Engineer: The target is a TusA family sulfurtransferase from Pseudomonadota. Its site is a mostly helical surface with an adjoining loop, and the binder is a nanobody.

Target sequence: MDFFMSDVQTIDARGKRCPMPVLMAKRAINEGALSSSLEIWVTDPSAPEDFETFARLEGHTVSWEQRDQMVAITLRLSSCAFGENP

Starting nanobody: AVQLQASGGGFVQPGGSLRLSCAASGFDINDNIIGWFRQAPGKEREFVSSIFGLINYKNYADSVKGRFTISRDNSKNTVYLQMNSLRAEDTATYYCAKDSDDSDELVWAYWGQGTQVTVSS

Modelled complex:
Amino acid sequence: MDFFMSDVQTIDARGKRCPMPVLMAKRAINEGALSSSLEIWVTDPSAPEDFETFARLEGHTVSWEQRDQMVAITLRLSSCAFGENP
Amino acid sequence: AVQLQASGGGFVQPGGSLRLSCAASGFDINDNIIGWFRQAPGKEREFVSSIFGLINYKNYADSVKGRFTISRDNSKNTVYLQMNSLRAEDTATYYCAKDSDDSDELVWAYWGQGTQVTVSS
Repeated sequence: MDFFMSDVQTIDARGKRCPMPVLMAKRAINEGALSSSLEIWVTDPSAPEDFETFARLEGHTVSWEQRDQMVAITLRLSSCAFGENP
Repeated sequence: AVQLQASGGGFVQPGGSLRLSCAASGFDINDNIIGWFRQAPGKEREFVSSIFGLINYKNYADSVKGRFTISRDNSKNTVYLQMNSLRAEDTATYYCAKDSDDSDELVWAYWGQGTQVTVSS
């Protein structure tokens, strides 16, 4: 495998219930995420709201899109807590 | 090293209140799920409440909903359990616990020593 991987690290949290998807994402960040963005696959309908809360409190940005039987959450990581929102 | 220290137990009359503390060291409580459990004599340990501070996610056993409140103070790395309207059946040893660091399932891998709560007239 060459290092042509996308700038997005993928975490499969389908089938996991709140709050496990967010805990899994936080663990990946703490372990030194390989890219500036995470894509988290979830099926728990409360997960998008949980990730909005997580992103707001930690200073990340979040978006999501519905894909058939799951939601793909994109979390763009920020290294700065001081007004780096845009 | 991961350590959890439960405290704040005591003797209280029915209808009274107590606040338990779970002081943690070796990890950040905000990044982990912390749970309260209790075990009465002759009974199995049962779940009481949990908190994932990172997103303010809180959970309660049905038997304590509306009477107990879980909270945390990140600056003291401490989780609290405010127990109001106490009943005789709340008498138990109370323990706090932390989730496993390496499981994709919620597993309570680390336990503190217990603190005794006795509700009696």

How do the two meet?

Analyst: Every structure and binding effect here is computed, not measured. Numbering runs sequentially along each chain, with no antibody scheme.

The binder's I33 in CDR1 and F52, L54, I55 and Y57 in CDR2 cover a largely nonpolar patch that includes target P19, V22, L23 and F54. In CDR3, D104 and L106 rest against target M24 and M20. Binder D31, D99 and E105 form salt bridges with target K26, R27 and K16, respectively, and the CDR3 backbone also hydrogen-bonds to R27.

Engineer: What do D104->Y and L106->W do together in CDR3?

Analyst: The pair is computed to be unfavorable. Y104 keeps the contact with target M24 and adds a backbone hydrogen bond to K16, while W106 reaches target P19 as well as M20. However, binder E105 loses its salt bridge and S103 its bond to target R27. The larger rings may disturb the loop.

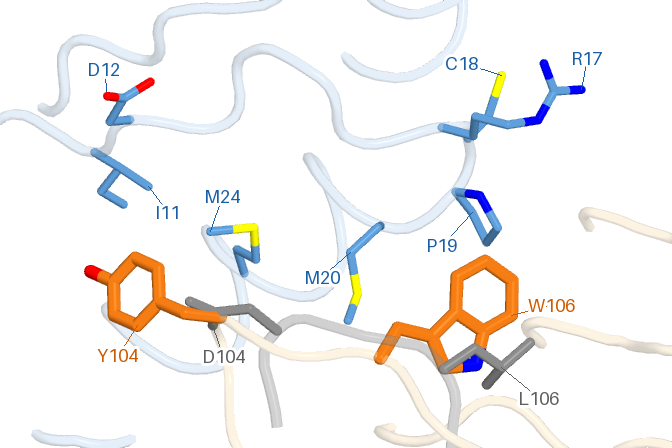
D104->Y and L106->W, with old side chains gray, new ones orange, and target residues, including P19, M20 and M24, blue. In every panel, a dashed line is a polar contact in that particular model; some don't hold up in repeat predictions, and the text doesn't count them.

Engineer: And D31->E in CDR1 with L54->S in CDR2?

Analyst: That variant is predicted to bind worse. E31 keeps the salt bridge to target K26 and adds a hydrogen bond to N30. Serine only grazes target K26, F54 and E58, where leucine fitted closely, so lost nonpolar bulk is the likelier cause.

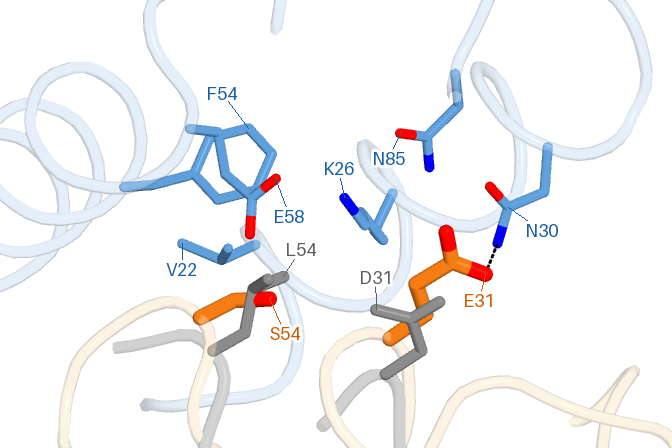
L54->S and D31->E near target K26, N30, F54 and E58.

Engineer: What about L106->F alone?

Analyst: The predicted effect is negative. Leucine lay against target M20, but the variant cannot be placed reliably on the target, so no new contacts explain the loss. The starting design remains the current lead.

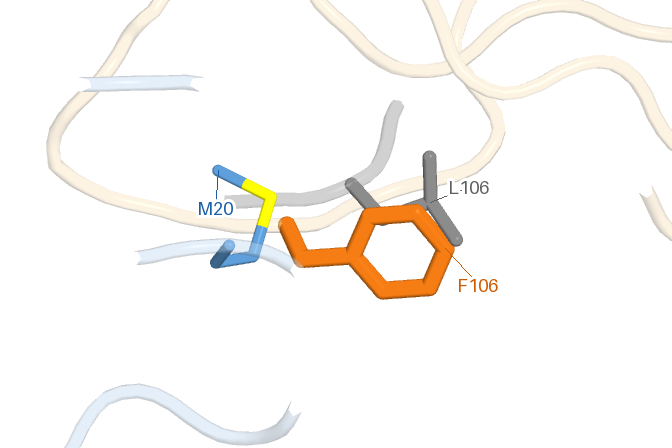
L106->F beside target M20.

Engineer: How does D31->E fare with D104->T?

Analyst: It gives a predicted gain and becomes the current lead. The longer E31 again reaches target N30 while holding K26. T104 stays against target M24 and adds a hydrogen bond to K16, a plausible fit for a side chain bearing both a methyl and a hydroxyl. The gain comes despite binder K98 approaching the like-charged target R27, and neither substitution can take sole credit.

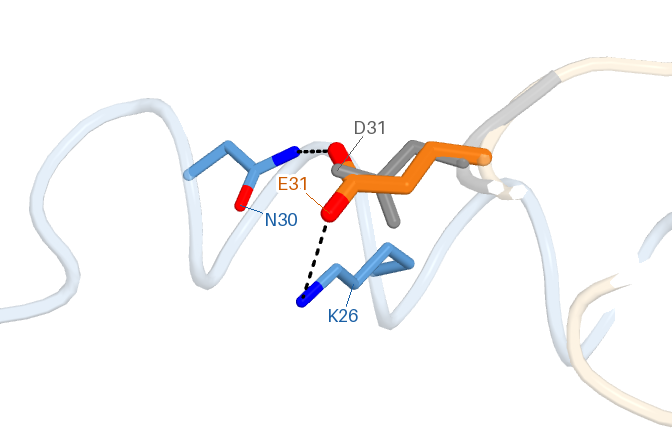
D31->E with target K26 and N30.

Engineer: What happens with D99->L in CDR3?

Analyst: There is a large predicted loss. The salt bridge to target R27 gives way to a nonpolar contact with M20. Although binder I55 picks up target P19, T104 loses its hold on target K16 and M24, and E105 no longer lies closely against K16. The disturbance seems to spread along CDR3.

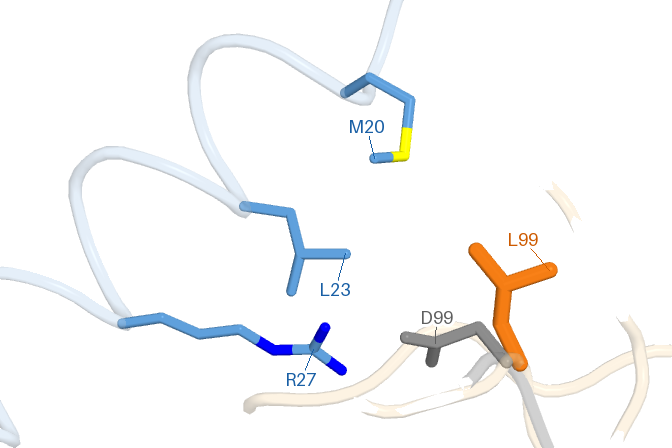
D99->L among target M20, L23 and R27.

Engineer: And L54->H in CDR2 with T104->W in CDR3?

Analyst: This is a far poorer predicted binder. Leucine sat against target K26 and F54, and threonine engaged target K16 and M24. The variant has no dependable placement, so the cost of the more polar histidine cannot be separated from that of the bulky tryptophan.

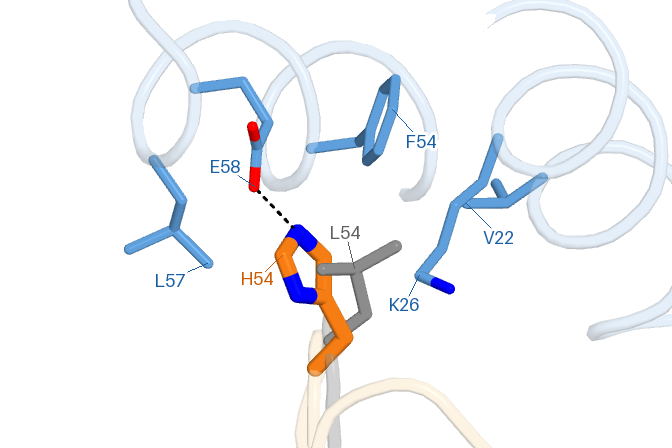
L54->H near target V22, K26, F54, L57 and E58.

Engineer: What if the acids are shortened, with E31->D in CDR1 and E105->D in CDR3?

Analyst: Predicted binding is about the same, and the current lead stays. D105 preserves the salt bridge to target K16. D31 only brushes target K26 and N30, where glutamate made firm contacts, while binder K98 is no longer close to target R27. These effects may be small or may cancel.

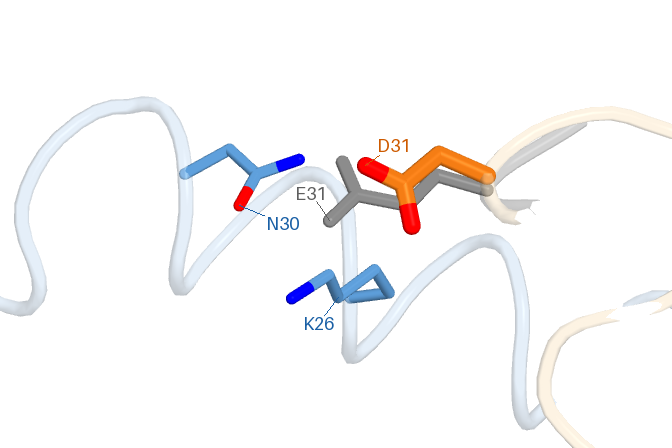
E31->D beside target K26 and N30.

Engineer: How about D99->E?

Analyst: The substitution is computed to be favorable and joins E31 and T104 in the current lead. Aspartate formed a salt bridge with target R27, whereas glutamate leans against L23, and binder K98 no longer sits near R27. Perhaps the extra methylene supplies nonpolar contact while the negative charge, which leucine lacked, still suits this basic surface.

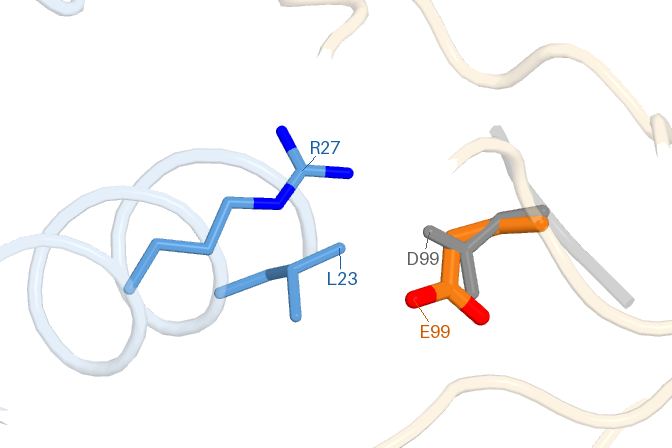
D99->E with target L23 and R27.

Engineer: What does the same lengthening do further along CDR3, as D102->E?

Analyst: The predicted effect is neutral, so D102 stays. Either acid only skims target R27, which probably leaves the extra length little to act on.

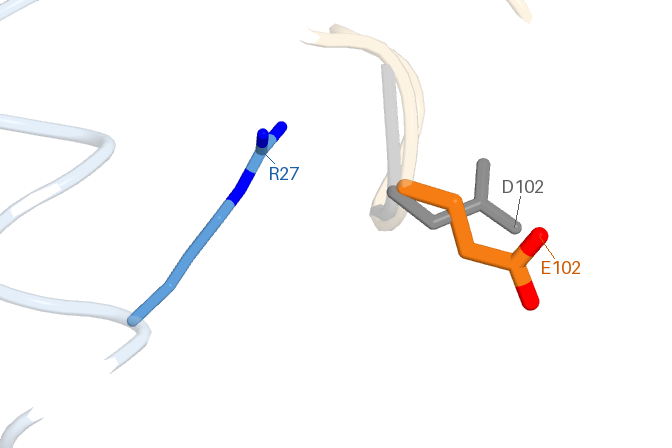
D102->E near target R27.

Engineer: And I55->R in CDR2?

Analyst: It is predicted to bind far worse. Isoleucine nestled among target V22, D50, T53 and F54, and the arginine variant has no trustworthy bound arrangement. A long, charged side chain presumably fits this partly nonpolar spot poorly, even with the acidic D50 nearby.

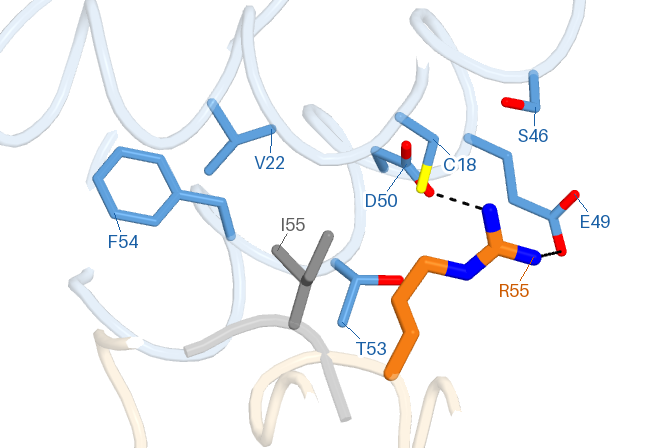
I55->R among target residues including V22, D50, T53 and F54.

Engineer: What comes of S103->E in CDR3?

Analyst: Predicted binding is essentially unchanged, and the substitution is not kept. Both residues hydrogen-bond to target R27 through the backbone, and the added charge finds no salt bridge.

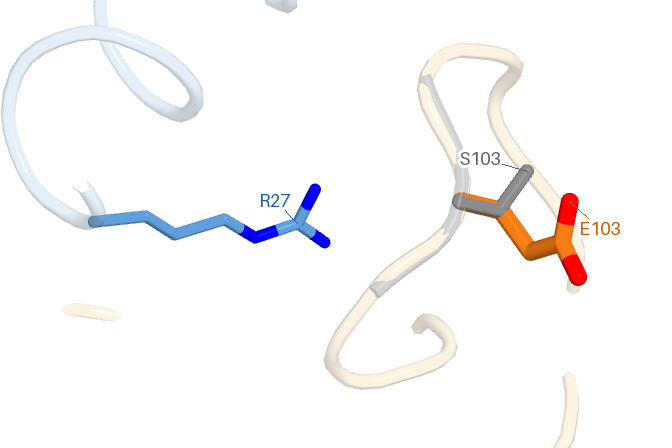
S103->E beside target R27.

Engineer: How does the trial pairing I55->H with E105->F turn out?

Analyst: The predicted effect is strongly negative. It replaces both the isoleucine seated against target V22 and F54 and the acid paired with target K16. Either could matter, but the variant's position is too uncertain to say what the new rings touch.

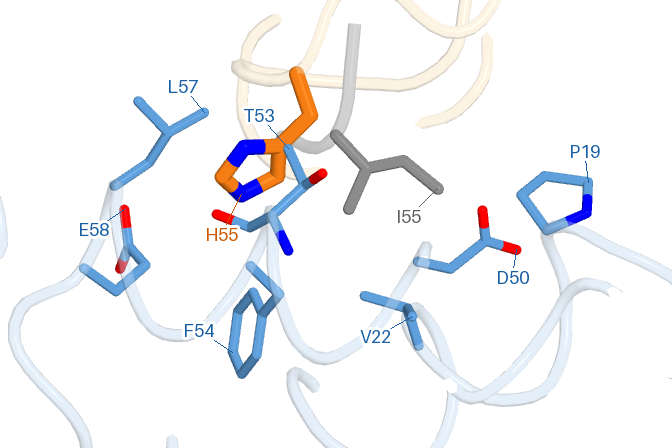
I55->H, with the variant laid onto the earlier design's pose, near target V22, D50, T53 and F54.

Engineer: What about S103->T?

Analyst: There is no appreciable predicted change, so serine stays. The backbone bond to target R27 persists, and binder T104 settles against target K16 without evident benefit. The position appears to have room for an added methyl.

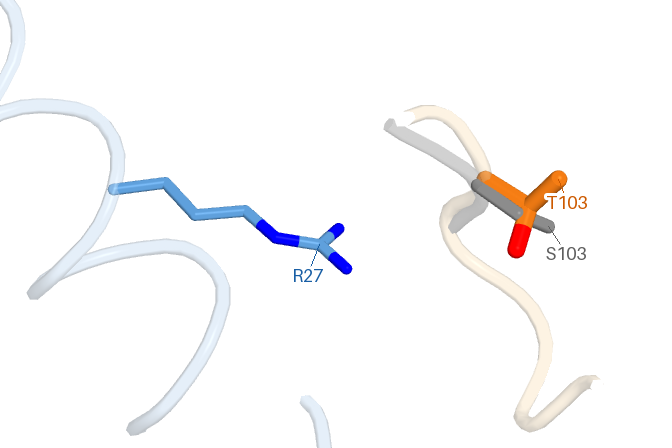
S103->T beside target R27.

Engineer: And E31->Y in CDR1?

Analyst: That makes a poorer predicted binder. Tyrosine still lies along target K26 but loses the salt bridge and the hydrogen bond to N30. Since a loosely engaged aspartate was tolerated in an earlier pair, negative charge or modest size may matter more here than those exact bonds.

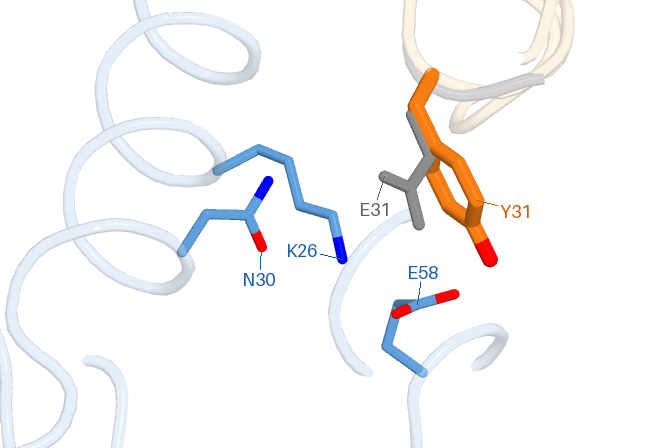
E31->Y with target K26, N30 and E58.

Engineer: What do E99->W and E105->W do in CDR3?

Analyst: Together they are computed to be highly unfavorable. W99 touches target M20 as well as L23, but W105 gives up the salt bridge to target K16 and finds no lasting partner. Binder S103 also lets go of target R27, and T104 of target K16 and M24. Added nonpolar surface apparently cannot repay that disruption.

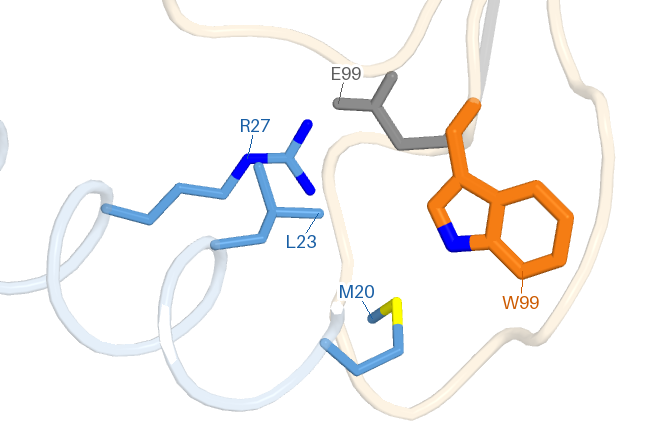
E99->W among target M20, L23 and R27.

Engineer: How does L54->N fare by itself?

Analyst: It brings a large predicted loss. Asparagine still meets target F54 and hydrogen-bonds to E58, and binder T104 gains a backbone bond to target K16, but leucine's close fit against target K26 and E58 is gone. Along with the serine and histidine variants, this suggests that the position needs nonpolar bulk, which can lie against the carbon stems of charged residues.

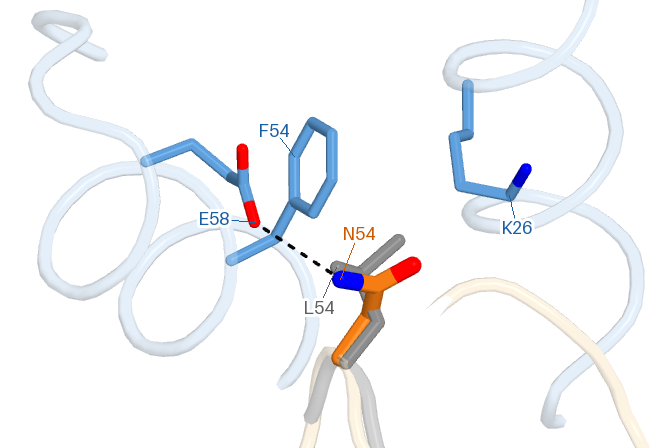
L54->N with target K26, F54 and E58.

Engineer: And S103->F?

Analyst: The variant is predicted to bind much worse. The ring lies against target M24 and R27, but the backbone bonds from binder positions 101 and 103 to R27 disappear, as does the bond from T104 to target K16. Binder N32 gains a hydrogen bond to R27, while K98 brings a like charge close to it. Glutamate and threonine preserved the backbone bond, so the ring probably reshapes the loop.

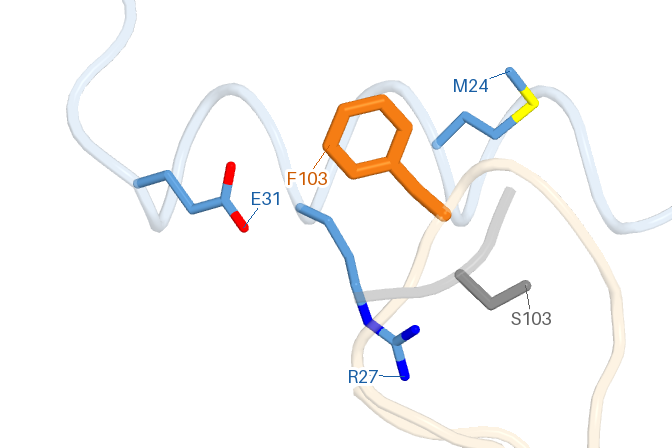
S103->F, with the old binder laid onto the new pose, near the target's M24, R27 and E31.

Engineer: What does N32->H do in CDR1?

Analyst: The predicted effect is positive, and H32 enters the current lead. Neither the asparagine it replaces nor the histidine touches the target consistently, so the contacts do not explain the gain. An influence on loop shape is possible, but that is conjecture.

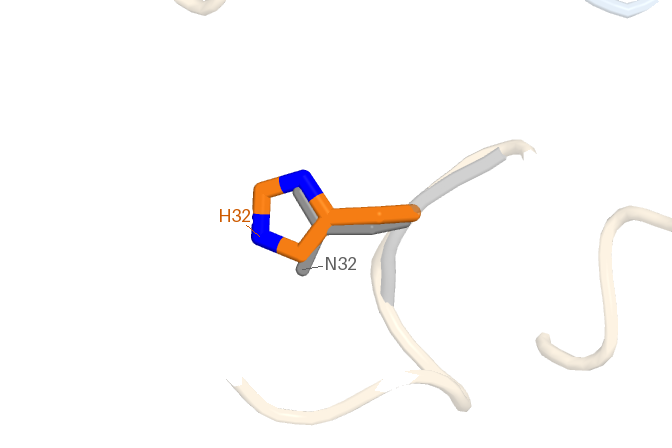
N32->H, with no target residue close enough to be drawn.

Engineer: What about restoring the starting residues with E99->D and T104->D?

Analyst: That is computed to be unfavorable. D99 recovers the salt bridge to target R27 but leaves L23. D104 keeps target M24 but loses the hydrogen bond to K16, and binder Y57 gains contact with target D50. The result agrees with the earlier preference for E99, though it does not isolate the share of T104.

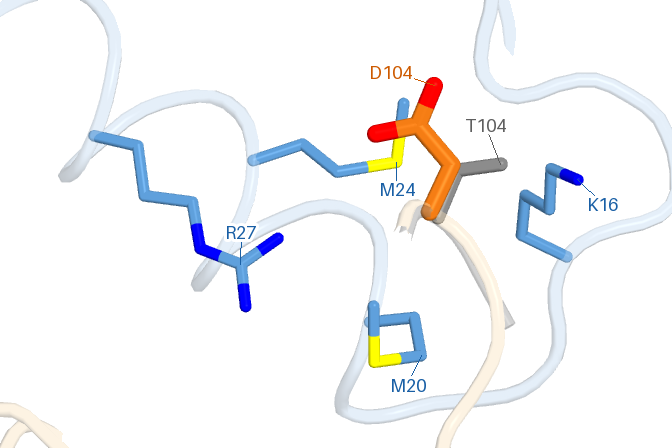
T104->D among target K16, M20, M24 and R27.

Engineer: Which design comes out best overall?

Analyst: It is the one carrying D31->E, N32->H, D99->E and D104->T. It is a far better predicted binder than the start, and its interface is modelled with confidence.

Final nanobody: AVQLQASGGGFVQPGGSLRLSCAASGFDINEHIIGWFRQAPGKEREFVSSIFGLINYKNYADSVKGRFTISRDNSKNTVYLQMNSLRAEDTATYYCAKESDDSTELVWAYWGQGTQVTVSS

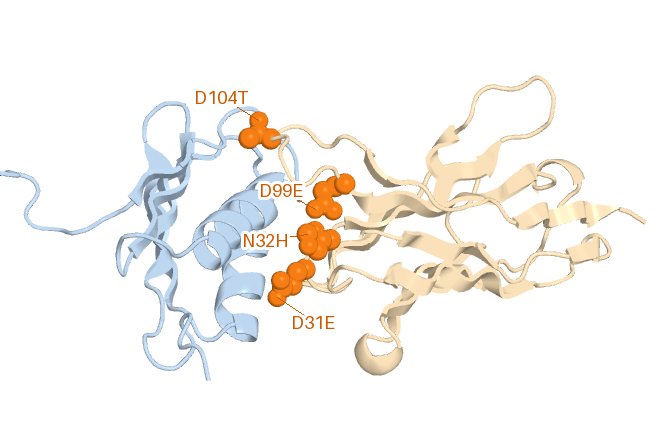
The whole final complex, with the target pale blue, the binder pale orange, and side chains that differ from the start as orange spheres.

Engineer: So what does this target want from a binder?

Analyst: The predictions favor a nonpolar core with acidic and polar residues around it. Binder L54 and I55 do best as aliphatic side chains beside target F54, and L106 does better against target M20 than the aromatic variants tried. Binder I33, F52 and Y57 cover the area around target P19, though no trial tests them.

Around that core, the predictions favor an acid at binder position 31 near target K26 and another at 105 near target K16. They prefer glutamate at 99 against target L23, and histidine at 32 for reasons the contacts leave open. Threonine at 104 links target K16 and M24, although its support comes only from paired substitutions. The backbone at binder positions 100, 101 and 103 should stay able to hydrogen-bond to target R27, with glutamate tolerated at 102 and glutamate or threonine at 103.

They argue against polar or charged replacements at binder positions 54 and 55, leucine at 99, tyrosine at 31, and aromatic rings at the CDR3 positions tried. On this surface, a new contact is seldom predicted to help when it displaces the hydrogen bonds that CDR3 already makes.